# Fitting a nanobody to a DUF2158 domain

An arginine sits on one of this target's beta strands, offering a long hydrocarbon stem and a positively charged tip. It belongs to a DUF2158 domain-containing protein from Bacteroidota, and the sequence here may be just one domain of that protein.

Target: MAKYTIRDFAKGDQVYHLSNSKLKMVVVEVLTDENEISCRWVDNDGRTQSVRFITEELGKTDDLRPRLKTITKI

Starting nanobody: EVQLVESGGGTVQPGGSLRLSCEVSGTIFNIIAMGWDRQAPGKQRELVATISSEGKANYADSVKGRFAISRDKDKNTVYLEMNNLKPEDTAVYYCDVFWSSGGGGGPSFSWGQGTQVTVSS

Structure prediction before any mutation:
Amino acid sequence: MAKYTIRDFAKGDQVYHLSNSKLKMVVVEVLTDENEISCRWVDNDGRTQSVRFITEELGKTDDLRPRLKTITKI
Amino acid sequence: EVQLVESGGGTVQPGGSLRLSCEVSGTIFNIIAMGWDRQAPGKQRELVATISSEGKANYADSVKGRFAISRDKDKNTVYLEMNNLKPEDTAVYYCDVFWSSGGGGGPSFSWGQGTQVTVSS
């Protein structure tokens, strides 16, 4: 059961691969016909990596961060 | 907002040379890397060259020895010198930038509208 579908991703989204939540990537292309997301990051050697993933492999960075409370206490 | 403006595209004969420029402007906290993509009609977007904030350049195998990327850190400008151009280099060339954003998030990626390079035999 995938948490996301292809429609949940857009260019510019910050994502991570589920196998390594510390590696943050940016969506550069949504390949709807292949059901794949082209993602990029800069590795420790300063090289830009570009890899296509299926939606089941990805999470969104916002899901990893605690949400701020907007309701004040008493 | 980040804006990228590419220039220097055009039409050349095989074996010719072009120099692309890209000026990056807008609200940028910290540039991590800059680079160039290209996309030919009917093909997928291809990463051509990148340069890190420390000046380390990397190239696609198809352009090694013919293309040279450089940057001017003071102007946030990146250049692509393209030599010995071939018909297969015909594409729209896009400038891109990886940069850090405020708020503690991960990296951001921005790209321009592209400049056409045509190598006609």

Residues are numbered sequentially along each chain, not by an antibody scheme. Every structure and binding outcome here is a model's prediction, not a measurement.

Each design swaps binder residues in the baseline, the best design so far. The first baseline is the starting nanobody, which the model cannot place reliably on the target.

## 1. Phe109→Arg

All told, the Phe109→Arg variant is predicted to bind more weakly. The swap puts a positive charge where the binder's third binding loop, CDR3, had an aromatic ring. Neither version docks convincingly, so contacts cannot explain the drop, and Phe109 stays.

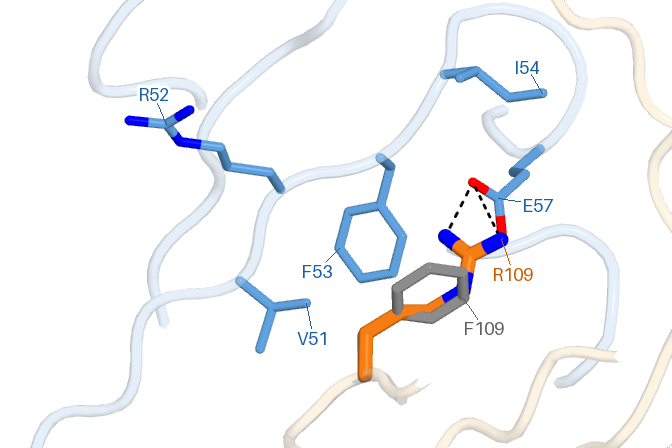
Phe109→Arg near target Arg52, Phe53 and Glu57, with the old binder laid onto the new pose (old side chain gray, new orange, target blue). Each close-up shows one of several predicted models, with close polar atoms joined by dashes; the text goes by what most predictions agree on, which may be fewer bonds.

## 2. Lys56→Pro and Phe98→Asp

With Lys56→Pro and Phe98→Asp, the modelled complex seems more loosely bound. Proline constrains the CDR2 backbone, while aspartate replaces a CDR3 ring with a negative charge. Either could hurt, but there is no dependable structure to consult. Both are dropped.

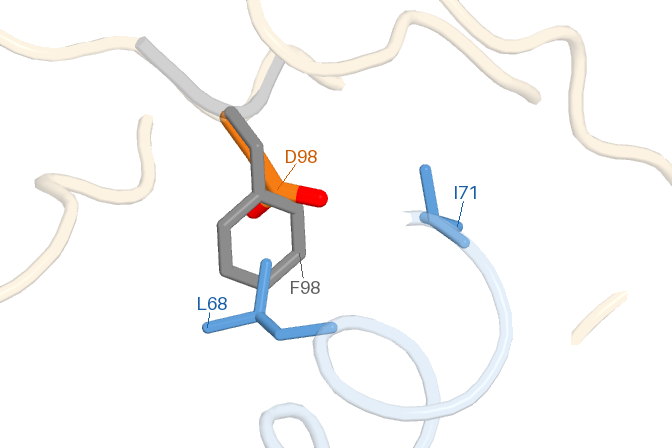
Phe98→Asp near target Leu68 and Ile71, with the old binder laid onto the new pose.

## 3. Ala33→Leu and Thr50→Gln

The variant with Ala33→Leu and Thr50→Gln is a worse predicted binder than the baseline. The swaps add bulk to CDR1 and CDR2 respectively, but the binding position stays uncertain and the cause is unclear. Neither is kept.

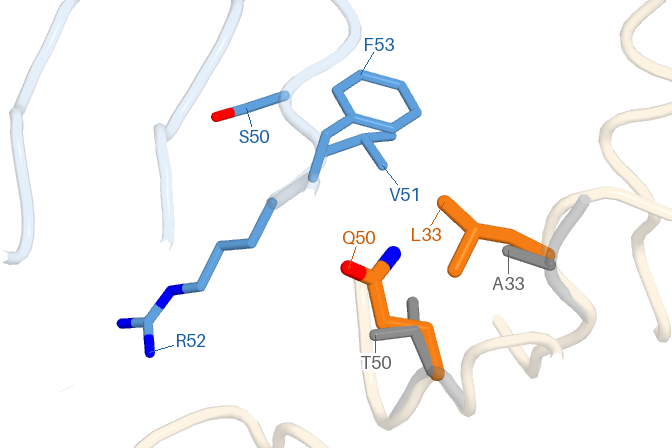
Ala33→Leu and Thr50→Gln near target Ser50, Val51, Arg52 and Phe53, with the old binder laid onto the new pose.

## 4. Ser52→Gly

The Ser52→Gly variant is expected to bind about on par with the baseline. Glycine removes a hydroxyl from CDR2 and frees its backbone, yet no clear interface emerges. Ser52 remains.

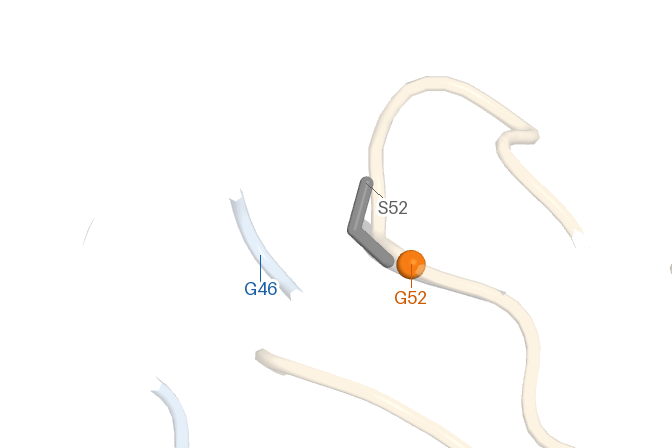
Ser52→Gly beside target Gly46.

## 5. Thr50→Ser and Lys56→Tyr

Overall, Thr50→Ser with Lys56→Tyr makes little difference to predicted binding. CDR2 loses a methyl group and trades a positive charge for a ring, still without settling on the target. The baseline is unchanged.

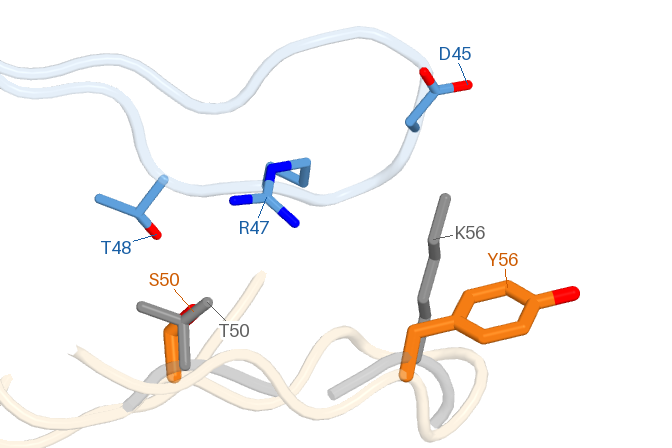
Thr50→Ser and Lys56→Tyr near target Asp45, Arg47 and Thr48.

## 6. Gly104→Tyr and Phe109→Val

With Gly104→Tyr and Phe109→Val, the modelled complex seems more tightly bound, and a well-defined interface appears. In CDR3, Tyr104 rests against target Arg65 and Pro66 while its backbone hydrogen-bonds to target Lys24. Binder Val109 nestles against target Val26, on a strand.

Aromatic rings pack well against proline and arginine, so tyrosine may anchor a floppy, glycine-rich stretch in a way glycine cannot. This design alone cannot divide the credit, and both swaps enter the baseline.

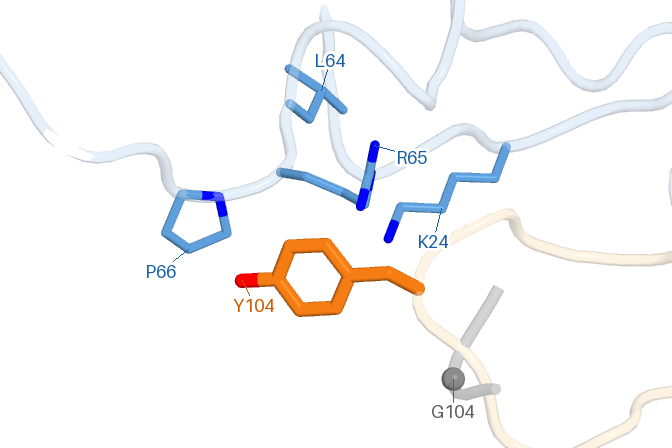
Gly104→Tyr with target Lys24, Leu64, Arg65 and Pro66.

## 7. Asn58→Gln and Pro107→Tyr

The variant with Asn58→Gln and Pro107→Tyr is a worse predicted binder than the baseline. Before the swaps, Asn58 in CDR2 hydrogen-bonds to and leans on target Arg47. Pro107 in CDR3 lies against target Lys24 and Met25, with a backbone hydrogen bond to target Gln14. Afterward the docking becomes uncertain. Either swap could be responsible, and both are set aside.

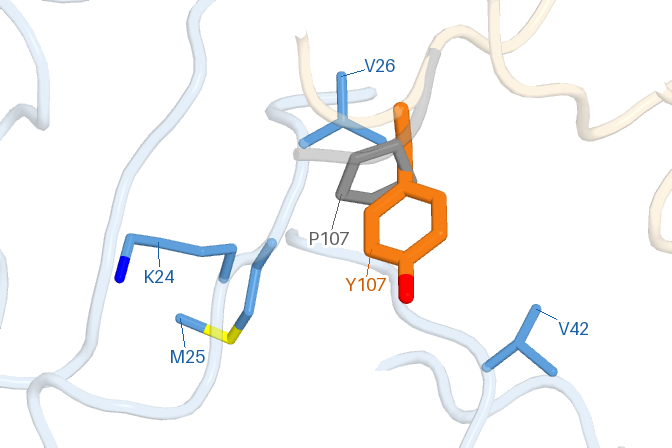
Pro107→Tyr near target Lys24, Met25, Val26 and Val42.

## 8. Gly105→Thr and Gly106→Met

The variant with Gly105→Thr and Gly106→Met is expected to bind far more weakly than the baseline. These CDR3 glycines hydrogen-bond through their backbones, Gly105 to target Thr61 and Gly106 to target Gln14. With the swaps, the model no longer finds a trustworthy fit. Added side chains may crowd the loop or restrict its shape, though which one matters is unknown. The glycines stay.

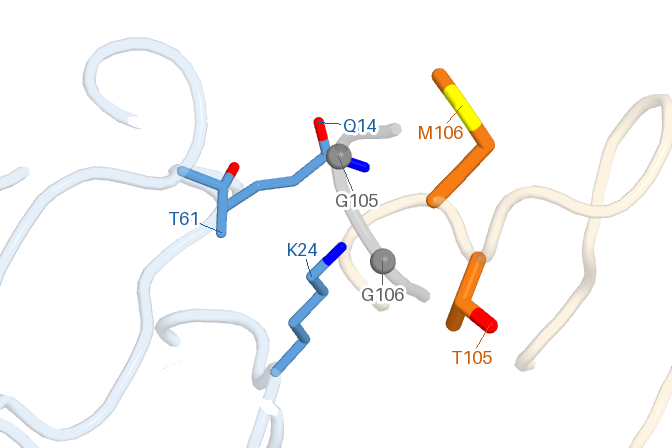
Gly105→Thr and Gly106→Met near target Gln14, Lys24 and Thr61, with the variant laid onto the earlier design's pose.

## 9. Gly105→His

On balance, the Gly105→His variant is predicted to bind about as well as the baseline. Histidine keeps the backbone hydrogen bond to target Thr61, and its ring adds no contact. Binder position 105 evidently has room for a side chain, which points the previous loss toward Met106 or threonine's branched shape. The swap is not adopted.

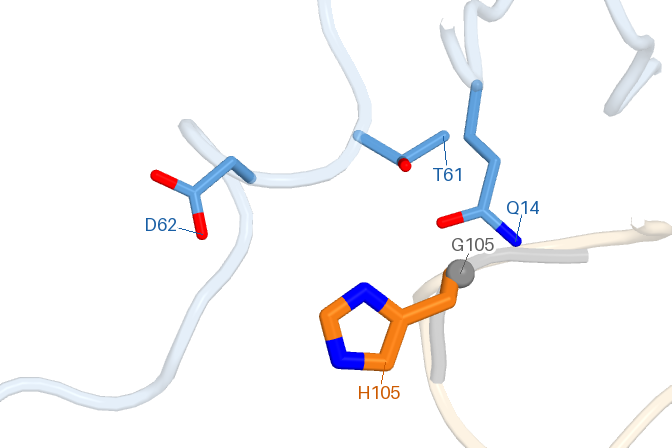
Gly105→His with target Gln14, Thr61 and Asp62.

## 10. Asn58→Gln and Gly105→Ala

With Asn58→Gln and Gly105→Ala, the computed complex seems more tightly bound. Glutamine, one carbon longer than asparagine, gives up target Arg47 and hydrogen-bonds to the backbone of target Thr48. Ala105 preserves the backbone bond to target Thr61.

The gain could come from the new partner for Gln58, from alanine steadying the loop, or from both. Since Gln58 is tolerated here, Tyr107 becomes the likelier culprit in design 7. Gln58 and Ala105 join the baseline.

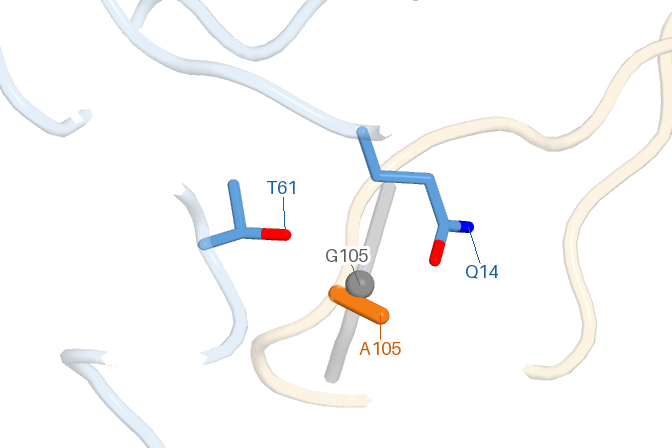
Gly105→Ala beside target Gln14 and Thr61.

## 11. Tyr104→Arg

The Tyr104→Arg variant is a far worse predicted binder than the baseline. By now, binder Tyr104 packs against target Thr61, Leu64, Arg65 and Pro66, besides its backbone bond to Lys24. With arginine, the binding arrangement is no longer clear. A flexible, positive side chain probably cannot replace the ring's broad packing, and target Lys24 and Arg65 may repel it. Tyr104 stays.

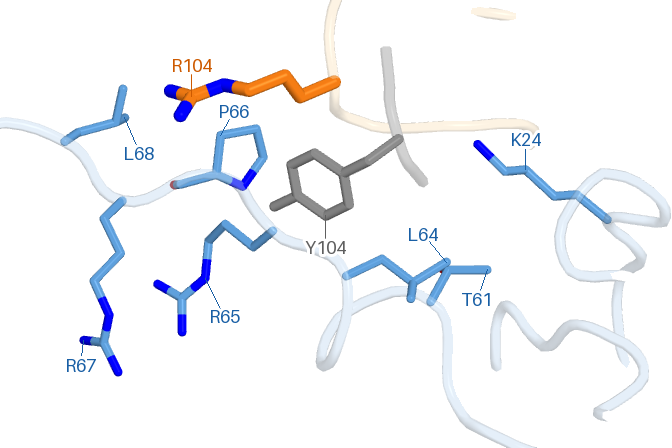
Tyr104→Arg near target Lys24, Thr61, Leu64, Arg65 and Pro66, with the variant laid onto the earlier design's pose.

## 12. Phe98→Ile

The Phe98→Ile variant is expected to bind more strongly than the baseline. In CDR3, Phe98 touches target Val26, Arg40 and Val42, while isoleucine keeps only Arg40 and Val42. Binder Leu47 also loses its packing against target Arg40.

Lost contacts do not explain a gain. Perhaps the smaller, still hydrophobic side chain sits more comfortably against these strands. Ile98 is carried forward.

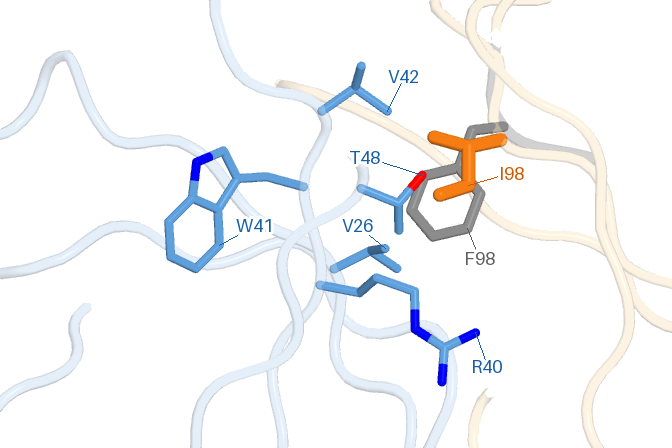
Phe98→Ile with target Val26, Arg40, Val42 and Thr48.

## 13. Thr50→Glu

All told, the Thr50→Glu variant is predicted to bind far more weakly. Binder Thr50, in CDR2, packs against target Thr48, and glutamate leaves the model unsure where the nanobody sits. A longer, charged side chain may not fit this close contact. The earlier paired swaps are consistent with a size limit, since the serine design held level and the glutamine design fell, though neither was reliably docked. Thr50 is retained.

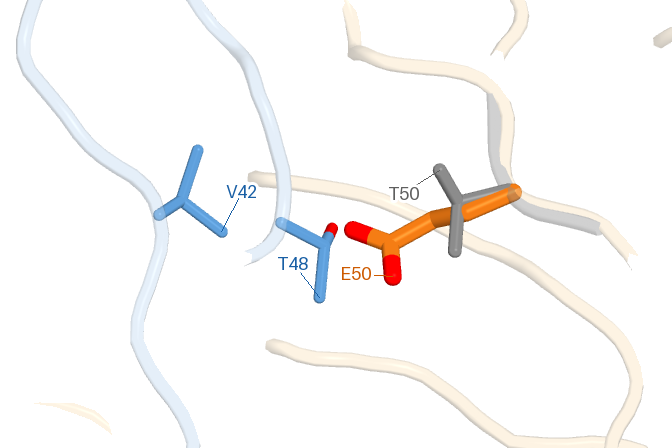
Thr50→Glu near target Val42 and Thr48, with the variant laid onto the earlier design's pose.

## 14. Ser108→Pro

With Ser108→Pro, the modelled complex seems much more loosely bound. Ser108 in CDR3 hydrogen-bonds to target Gln14, whereas the proline variant has no settled placement. Proline removes the hydroxyl and constrains the backbone right beside binder Pro107, and either effect could unseat the loop. Serine stays.

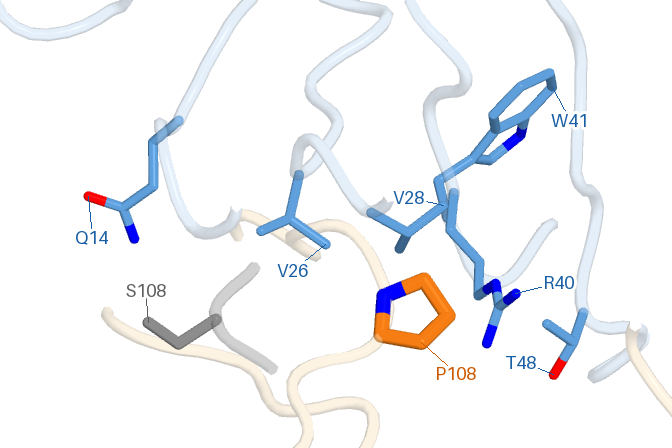
Ser108→Pro near target Gln14, Val26 and Val28, with the variant laid onto the earlier design's pose.

## 15. Pro107→Tyr

The Pro107→Tyr variant is a far worse predicted binder than the baseline. Binder Pro107 lies along target Lys24, Met25 and Val26, and its backbone bonds to Gln14. Tyrosine again leaves the interface unresolved, this time with no second swap to share the blame. Proline's compact ring probably both fits the strand and shapes the loop, so it is kept.

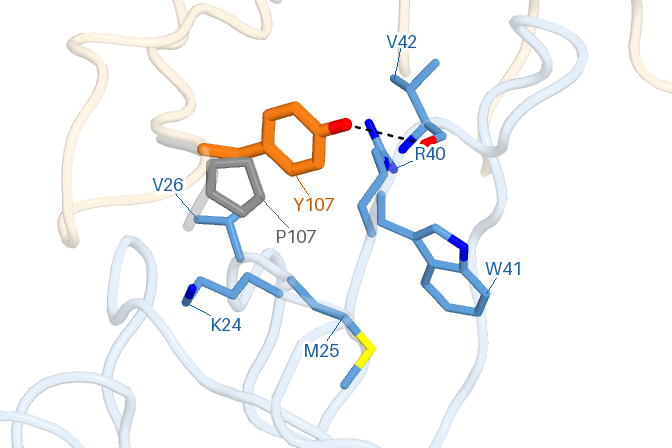
Pro107→Tyr near target Lys24, Met25, Val26 and Arg40.

## 16. Val109→Phe

The Val109→Phe variant is expected to bind more strongly than the baseline. Valine reaches only target Val26, while phenylalanine also covers Lys11 and Val28. Binder Trp111, in the framework, gives up target Val28 and gains Gly12. The larger ring seems to make better use of the valines and the lysine's hydrocarbon stem.

Phe109 is kept. It restores the starting residue, suggesting that Tyr104 drove the gain in design 6.

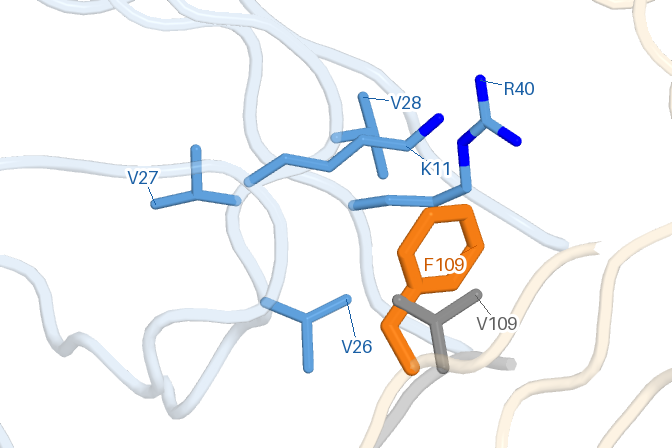
Val109→Phe with target Lys11, Val26 and Val28.

## The resulting nanobody

Design 16 is the best overall, with a confidently modelled interface and far better predicted binding than the start. Its net swaps are Asn58→Gln, Phe98→Ile, Gly104→Tyr and Gly105→Ala.

Final nanobody: EVQLVESGGGTVQPGGSLRLSCEVSGTIFNIIAMGWDRQAPGKQRELVATISSEGKAQYADSVKGRFAISRDKDKNTVYLEMNNLKPEDTAVYYCDVIWSSGGYAGPSFSWGQGTQVTVSS

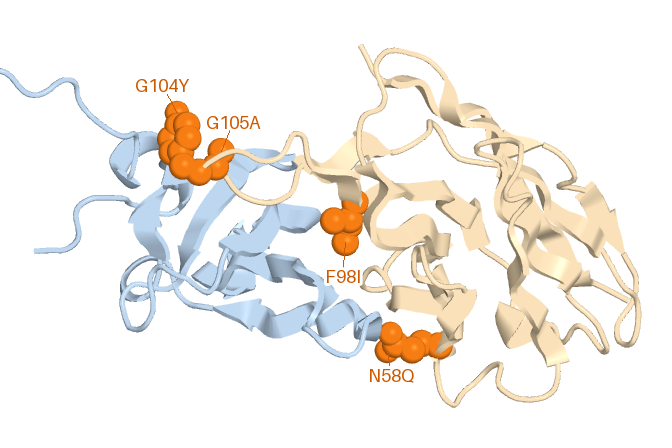
The final complex, with the target pale blue, the binder pale orange and side chains that differ from the start as orange spheres.

## What this target wants

The predictions favor an interface carried mainly by CDR3. Binder position 104 wants tyrosine against target Thr61, Leu64, Arg65 and Pro66, and position 109 wants phenylalanine across target Lys11, Val26 and Val28. Between them, Ala105 bonds to target Thr61 through its backbone, although that position tolerates other residues. Gly106, Pro107 and Ser108 hold target Gln14, and the models favor keeping this stretch compact.

Target Arg40, the strand arginine, is met with both packing and charge. Binder Ile98 lies against it and Val42, while binder Asp37 and Asp96, never swapped here, form salt bridges with it. At target Thr48, the favored design offers a small Thr50 for packing and Gln58 for a hydrogen bond to the target's backbone.

In the binder, the predictions argue against arginine at 104, glutamate at 50, tyrosine at 107, proline at 108, and threonine at 105 combined with methionine at 106. They favor aromatic rings at 104 and 109, with a compact, hydrogen-bonding loop between them.